# Antibody mutations against a DUF465 protein

The target was a DUF465 domain-containing protein from Mesorhizobium sp. NZP2298, possibly just one domain of it.

Target sequence: MRGRSWIKALRQDEARLVRARIAELERNLTAASPARGRQQRQEAGHELRNAKLRLERLQECIASIP

Starting antibody Fv, numbered sequentially along each chain: VH: QVQLQQSGAELVRPGTSVKVSCKASGYTFTNYLMEWIKQRPGQGLEWIGVINPGDGDTNYNEKFRVKATLTADKSSSTAYMQLSSLTSDDSAVYFCARSTYDYWGQGTLVTVSA VL: DIVMTQAAPSVPVTPGESVSISCRSSKSLVDSSGNTYLFWFLQRPGQSPQVLIYRLSNRFSGVPDRFSGSGSGTAFTLRISRVEAEDVGVYYCMQILTTTHTFGSGTRLEIK

Modelled complex:
């Protein structure tokens, strides 16, 4: 990979990290963790929405790199 | 779980070469870039370069372009860094890290001594 | 190359108090989509660096919420509230906006 392609590869790895976190958060919310309180579930839901927004911004960045 | 296991400490003479290994486990080796970082004793961190284990392509910090050679072996999930023409300035701990820097190897001490 | 500057080589703190660690970049770390490619790491004595904060203000999984990152395109702050003994070590900022990644010189957190 050359200059801009190295940046694109790095952003793709960052996106993979965010997707893995999103999947983890979705599993936690679906499994209804008995050790978690209502506030912790609400915080996880907020984090999930924020992670999805970050993924969209990364995907826009990736798409703009030739 | 993800683990990066580096080879053991090296005591070598000036003018020789050394090859440090970084064995990956717990993830698909070719899905992530592998970074290499230098830390001299009591000093900060310097980025050496990166390898794409999928195709073997590399990108180096210009400071290290002649000094370091990065390779990867997909069959053993192992990345390598060779340092050539060693001098005392190369004495340092060398780390591998998976891209996004979420996992680091334990470091390999290289000591260059006359 | 983008130069990352941590002006303070060390900062002292009393356990239980808060501290801020500063970092500056020679160029903006913000891309056209609004992403800021600034990371914070902690290296505890005898250990490898570990990521604390990615992309300016996002805590990595398992990092306590007493760690927070903030900043502009060229000036960045890591805040540690209610400092604990295990927080001792050297803190590094780093940028990955460009192909050559660069680190700050590090700031050692010292317990008074």
């Amino acid at each position: 990979m050359r200059g801009r392609s190295w940046i694109k590869a790095l952003r793709q790895d960052e996106a993979r990290l965010v997707r893995a976190r999103i999947a983890e958060l979705e599993r936690n919310l679906t499994a209804a963790s008995p050790a978690r309180g209502r506030q912790q579930r609400q915080e996880a839901g907020h984090e999930l929405r924020n992670a999805k927004l970050r993924l969209e911004r990364l995907q826009e960045c990736i798409a703009s790199i030739p | 779980q993800v683990q990066l296991q580096q080879s053991g400490a090296e005591l070598v003479r000036p003018g020789t070469s050394v090859k440090v290994s970084c064995k990956a486990s717990g993830y698909t080796f070719t899905n992530y870039l592998m970074e290499w970082i230098k830390q001299r004793p009591g000093q900060g961190l310097e980025w050496i370069g990166v390898i794409n284990p999928g195709d073997g392509d590399t990108n180096y910090n210009e400071k290290f372009r002649v000094k370091a050679t990065l390779t990867a072996d997909k069959s053993s999930s192992t990345a390598y860094m060779q340092l050539s023409s060693l001098t005392s300035d190369d004495s340092a701990v060398y780390f591998c890290a998976r891209s996004t820097y979420d996992y680091w190897g334990q470091g390999t001490l290289v000591t260059v001594s006359a | 190359d983008i130069v990352m500057t941590q002006a303070a080589p060390s900062v002292p703190v009393t356990p239980g108090e808060s501290v801020s660690i500063s970092c500056r970049s020679s160029k903006s770390l913000v891309d056209s989509s609004g992403n800021t490619y600034l990371f914070w790491f902690l290296q505890r004595p005898g250990q490898s660096p570990q990521v604390l904060i990615y992309r300016l203000s996002n805590r990595f999984s398992g990092v306590p919420d007493r760690f927070s990152g903030s900043g502009s395109g060229t000036a960045f702050t890591l805040r540690i509230s209610r400092v604990e003994a295990e927080d001792v070590g050297v803190y590094y900022c780093m940028q990955i906006l460009t192909t050559t990644h660069t680190f700050g010189s590090g700031t050692r957190l010292e317990i008074k």

All structures and binding outcomes here were computed predictions, and none was measured.

## 1. Heavy T58W

Let's begin in CDR-H2, with heavy T58W, at a threonine that only grazed target W6. Predicted affinity was lower, so the starting antibody remained our working design. The mutant could not be placed confidently; perhaps the bulky indole disturbed the loop.

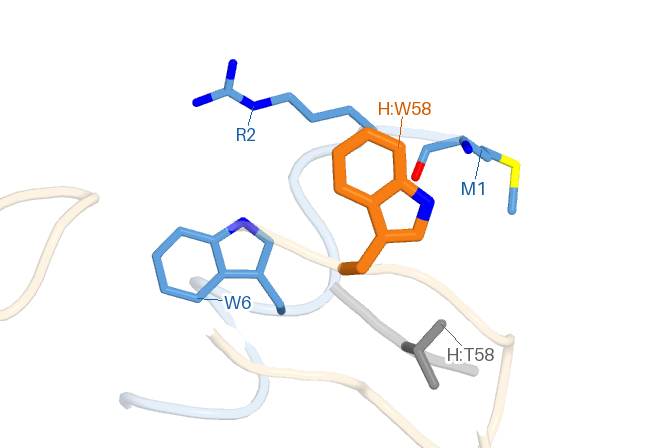
Heavy T58W near target M1, R2 and W6, with the old side chain gray, the new one orange and target residues blue. In every panel, a dashed line is a polar contact in that particular model; some don't hold up in repeat predictions, and the text doesn't count them.

## 2. Heavy I51T and N59S

In the same loop, heavy I51T changed a residue that brushed target W6, and N59S shortened one that packed against it. The pair was predicted to be very harmful and was dropped. No reliable pose emerged, but smaller side chains may have supported the tryptophan less well.

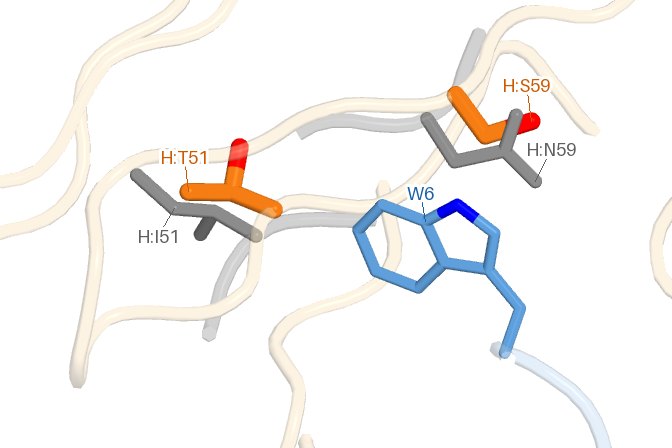
Heavy N59S and I51T beside target W6.

## 3. Heavy L33V and S99Y

Next came heavy L33V and S99Y. The leucine, in CDR-H1, lay against target W6 and A9, and its backbone hydrogen-bonded to D13, as did the CDR-H3 serine. Predicted affinity fell, and neither mutation stayed. The pose was uncertain, leaving lost packing and crowding around D13 as possible causes.

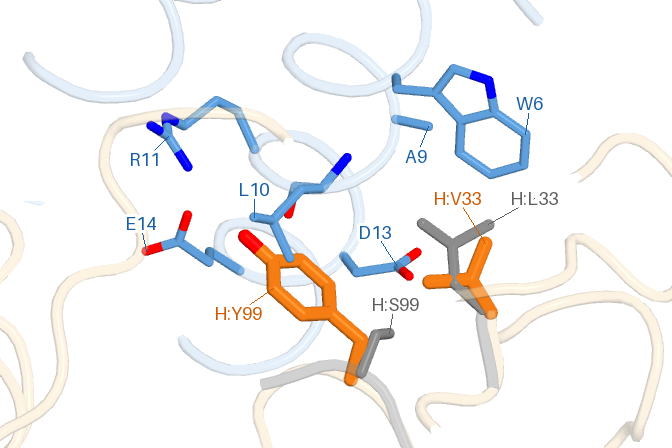
Heavy S99Y and L33V, overlaid on the earlier pose, near target W6, A9 and D13.

## 4. Heavy T100Y and light Y37S

Heavy T100Y enlarged a residue resting on target D13 and E14. Light Y37S removed a CDR-L1 ring that packed on target R11 and E14 and hydrogen-bonded to R11. We discarded this mutant, whose predicted affinity was much lower. Without a trustworthy pose, we can only suspect crowding at one site or a cavity at the other.

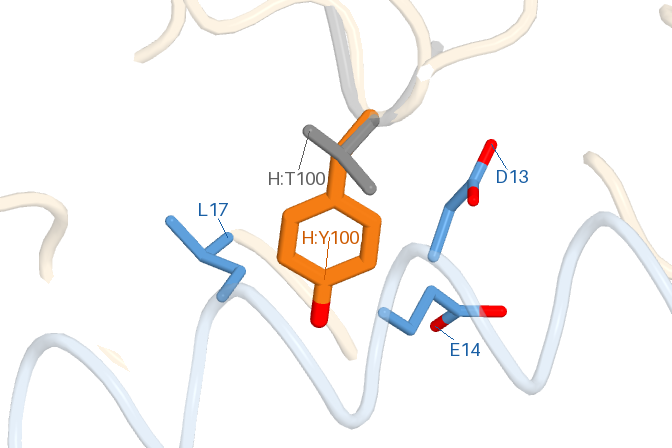
Heavy T100Y, overlaid on the earlier pose, near target D13, E14 and L17.

## 5. Heavy N31Q and L33A

Heavy N31Q altered a residue whose backbone bonded to target R16, while L33A trimmed the leucine on target W6 and A9. Together they were predicted to be harmful, and both were set aside. The placement was unreliable, though alanine plausibly covered too little of the target.

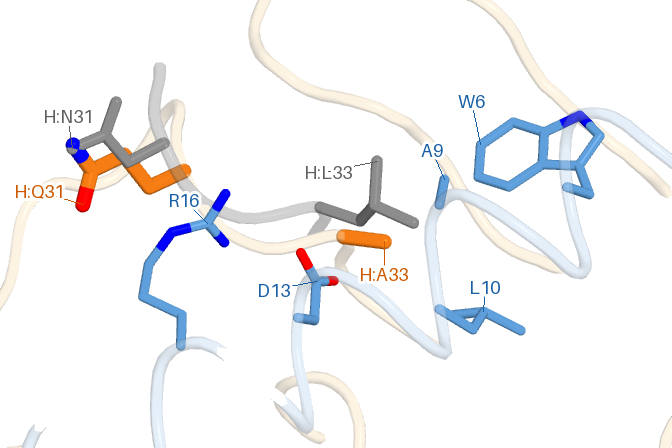
Heavy L33A and N31Q near target W6, A9, D13 and R16.

## 6. Heavy L33F and D102S

What about a larger residue there? Heavy L33F came with D102S, at a CDR-H3 aspartate just touching target L17. Again predicted affinity was lower, and the working design stood. No pose was convincing. Leucine may fit best, but every replacement had a companion mutation.

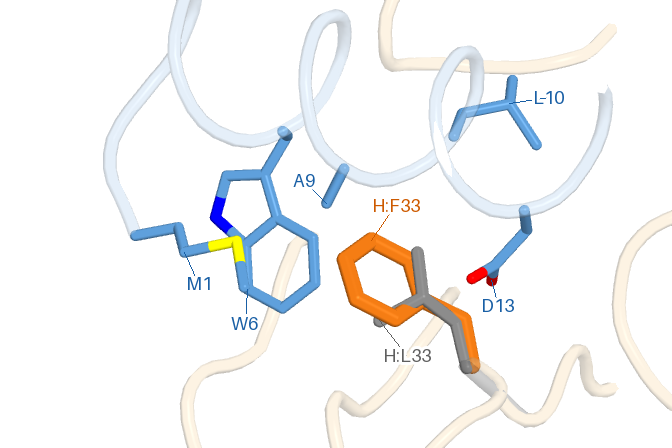
Heavy L33F, overlaid on the earlier pose, near target W6, A9 and L10.

## 7. Light N35I

Light N35I replaced a CDR-L1 asparagine that skimmed target R57, L58 and C61. This single mutation was predicted to be very harmful and was rejected. The complex could not be modelled confidently. Such faint contacts hardly explain the loss; asparagine may have helped shape the loop.

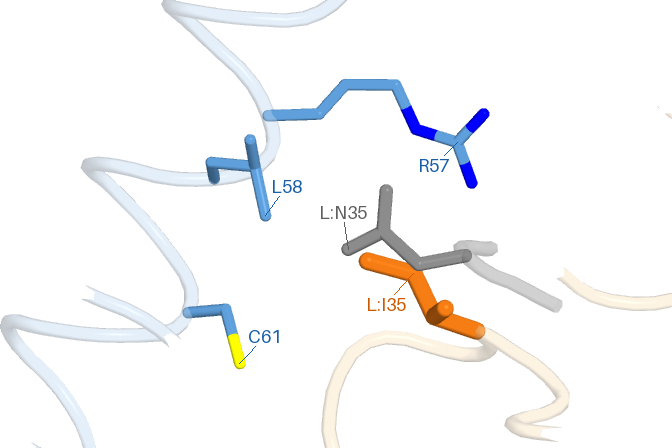
Light N35I near target R57, L58 and C61.

## 8. Heavy Y32P and light I96T

Heavy Y32P removed a ring lying on target D13 and R16. Light I96T, in CDR-L3, changed a residue that packed on target L10 and bonded through its backbone to R11. Predicted affinity was higher, and this became the working design.

Threonine kept those contacts, proline barely reached D13 and R16, and light R55 lost its salt bridge to target E14. The contacts don't explain the gain, and neither mutation can take sole credit.

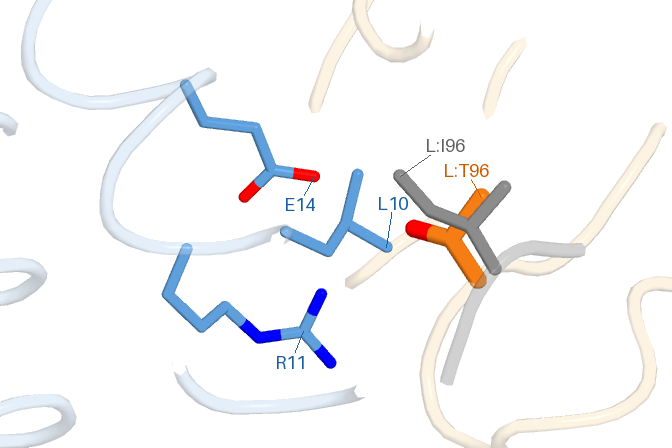
Light I96T near target L10, R11 and E14.

## 9. Heavy P32A and light Y37F

Heavy P32A replaced that lightly touching proline. Light Y37F took the hydroxyl from a tyrosine that hydrogen-bonded to target R11 and packed on R11 and L58. The combination was predicted to be harmful and was not kept. Alanine only grazed D13, while phenylalanine packed on R11 and E14 without the hydrogen bond. Losing that bond or proline's rigidity could have mattered.

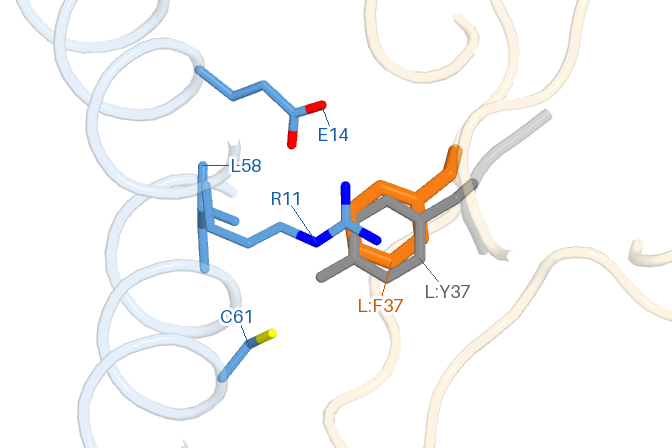
Light Y37F near target R11, E14, L58 and C61.

## 10. Heavy T100D and light N58T

Heavy T100D changed a threonine now resting on target D13 and L17. Light N58T, in CDR-L2, replaced an asparagine that packed on and hydrogen-bonded to target R54. Predicted affinity dropped sharply, so both were discarded.

The aspartate kept only L17, and the new threonine scarcely reached R54. Although light R55 regained its salt bridge, a negative charge near target D13 and E14 was probably unwelcome.

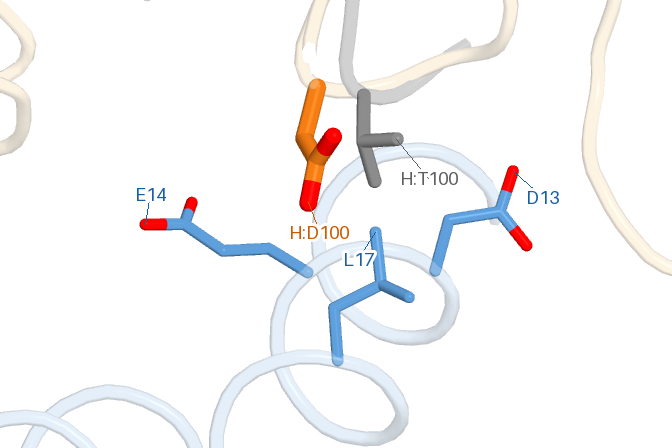
Heavy T100D near target D13, E14 and L17.

## 11. Light N58L

Light N58L changed the same asparagine on target R54, this time alone. It was predicted to be helpful and joined the working design.

Leucine gave up the hydrogen bond but packed on target V18, A51 and R54. Elsewhere, light N35 and R55 gained hydrogen bonds to target L58 and R54, respectively, and light F60 met target L17. Leucine likely filled a hydrophobic patch beyond threonine's reach.

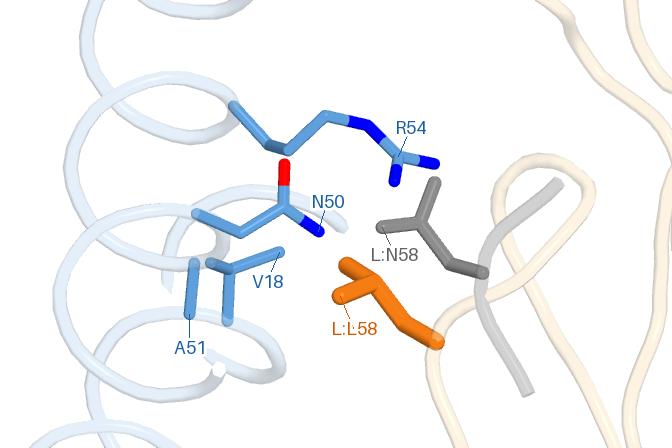
Light N58L near target V18, N50, A51 and R54.

## 12. Heavy N59D and light D31G

Heavy N59D put a charge on a residue packed against target W6, and light D31G removed a side chain grazing target C61. With predicted affinity far lower, neither went forward. No dependable pose resulted. Charge beside the indole, or a looser CDR-L1, might have been responsible.

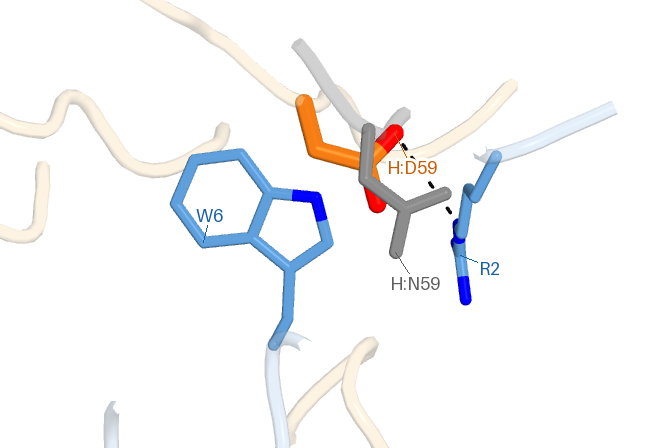
Heavy N59D near target R2 and W6.

## 13. Heavy P32Y and light T99D

Heavy P32Y restored tyrosine where proline brushed target D13 and R16, while light T99D changed a threonine on target I7. This mutant was predicted to be very harmful and was abandoned. Tyrosine regained its packing, and aspartate still lay on I7. A carboxylate against that hydrophobic residue was a plausible cost, though losing proline may have contributed.

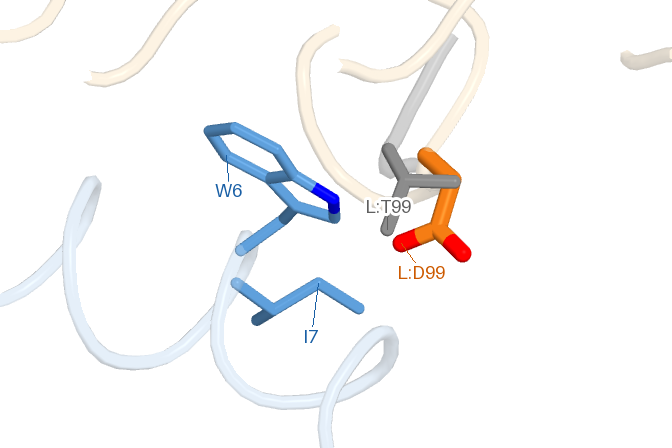
Light T99D near target W6 and I7.

## 14. Heavy S99T and light R59Q

Heavy S99T added a methyl to the serine bonded to target D13. Light R59Q replaced an arginine with a salt bridge to target E47 and a backbone hydrogen bond to R21. Predicted affinity was much lower, and we kept the working design.

Threonine still packed on D13, but those polar links all vanished. Their loss probably outweighed new contacts, including a salt bridge from heavy D102 to target R16.

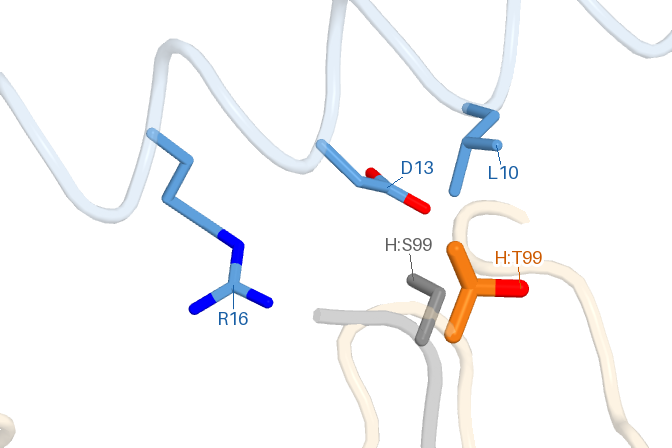
Heavy S99T near target L10, D13 and R16.

## 15. Light Y37T and T96E

Light Y37T removed the ring on target R11. Light T96E replaced a threonine now hydrogen-bonded to target E14 and, through its backbone, R11. These were predicted to be very harmful, and we left them behind. The pose was doubtful, but lost ring packing and repulsion from E14 were both reasonable suspects.

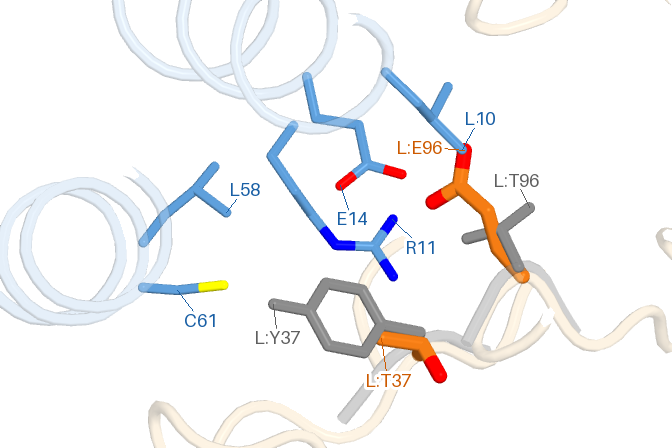
Light Y37T and T96E, overlaid on the earlier pose, near target R11, E14 and L58.

## 16. Light S33F and Y37F

Light S33F enlarged a serine skimming target R57, E60 and C61, while Y37F again removed the hydroxyl from the tyrosine bonded to target R11. Predicted affinity rose, and both entered the working design.

Light F33 packed on target E60, C61 and S64, and light F37 on R11 and L58. The added surface at position 33 may have offset the lost hydrogen bond, but neither mutation was tested alone.

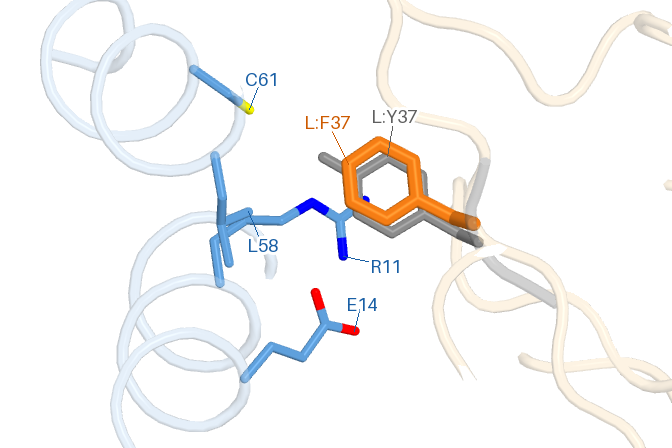
Light Y37F near target R11, E14, L58 and C61.

## 17. Heavy V50W and light T98Y

Heavy V50W enlarged a valine packed on target W6, and light T98Y a threonine just touching target I7. The pair was predicted to be very harmful and went no further. No credible pose was found; either ring might have crowded the helix.

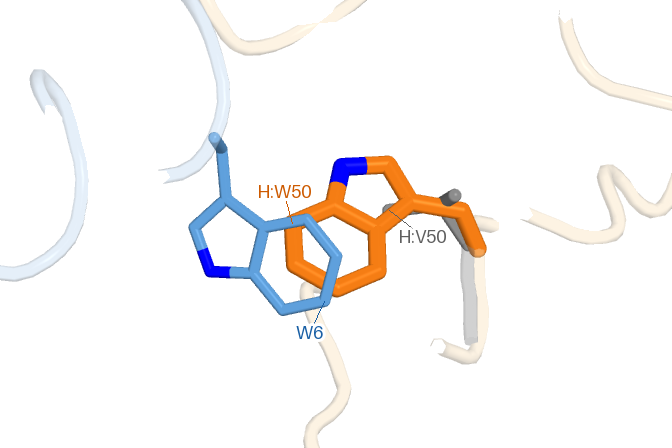
Heavy V50W, overlaid on the earlier pose, beside target W6.

## 18. Heavy V50W and light L56M

Heavy V50W, at the valine on target W6, now came with light L56M, at a leucine grazing target R54. Predicted affinity was far lower, so the working design stayed. Again the pose was unresolved. The shared tryptophan suggested too little room beside W6, without proving it.

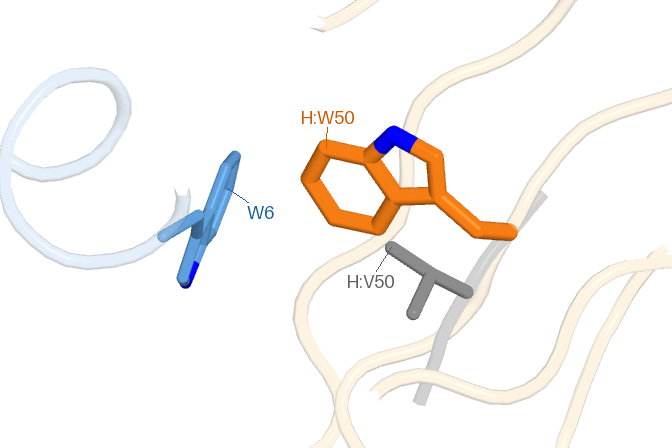
Heavy V50W beside target W6.

## What the predictions favored

The best design was mutant 16, carrying heavy Y32P and light S33F, Y37F, N58L and I96T. Its predicted affinity was far higher than the starting antibody's, and its interface was modelled with moderate confidence.

Final sequence: VH: QVQLQQSGAELVRPGTSVKVSCKASGYTFTNPLMEWIKQRPGQGLEWIGVINPGDGDTNYNEKFRVKATLTADKSSSTAYMQLSSLTSDDSAVYFCARSTYDYWGQGTLVTVSA VL: DIVMTQAAPSVPVTPGESVSISCRSSKSLVDSFGNTFLFWFLQRPGQSPQVLIYRLSLRFSGVPDRFSGSGSGTAFTLRISRVEAEDVGVYYCMQTLTTTHTFGSGTRLEIK

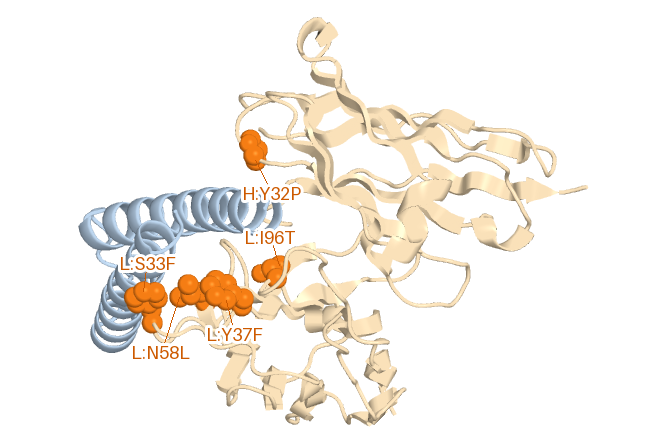
The final complex, with the target pale blue, the binder pale orange and side chains differing from the start as orange spheres.

So what did this helical target want? Around target W6, the predictions favored retaining heavy L33, V50, N52, D57 and N59. Target D13 suited the small hydroxyl residues heavy S99 and T100, with proline nearby at heavy 32.

On the light chain, they favored leucine at 58 against target A51 and R54, the only gain traced to a single mutation, and rings at 33 and 37, against target C61 and R11 respectively. Polar partners completed the interface: light N35 for the target backbone, light R59 for target E47, and light T96 for target E14.

They disfavored isoleucine at light 35 and tryptophan at heavy 58. More tentatively, since the mutations came in pairs, they argued against added bulk beside target W6 or D13, small residues at light 37, and acidic side chains facing target W6, I7, D13 or E14.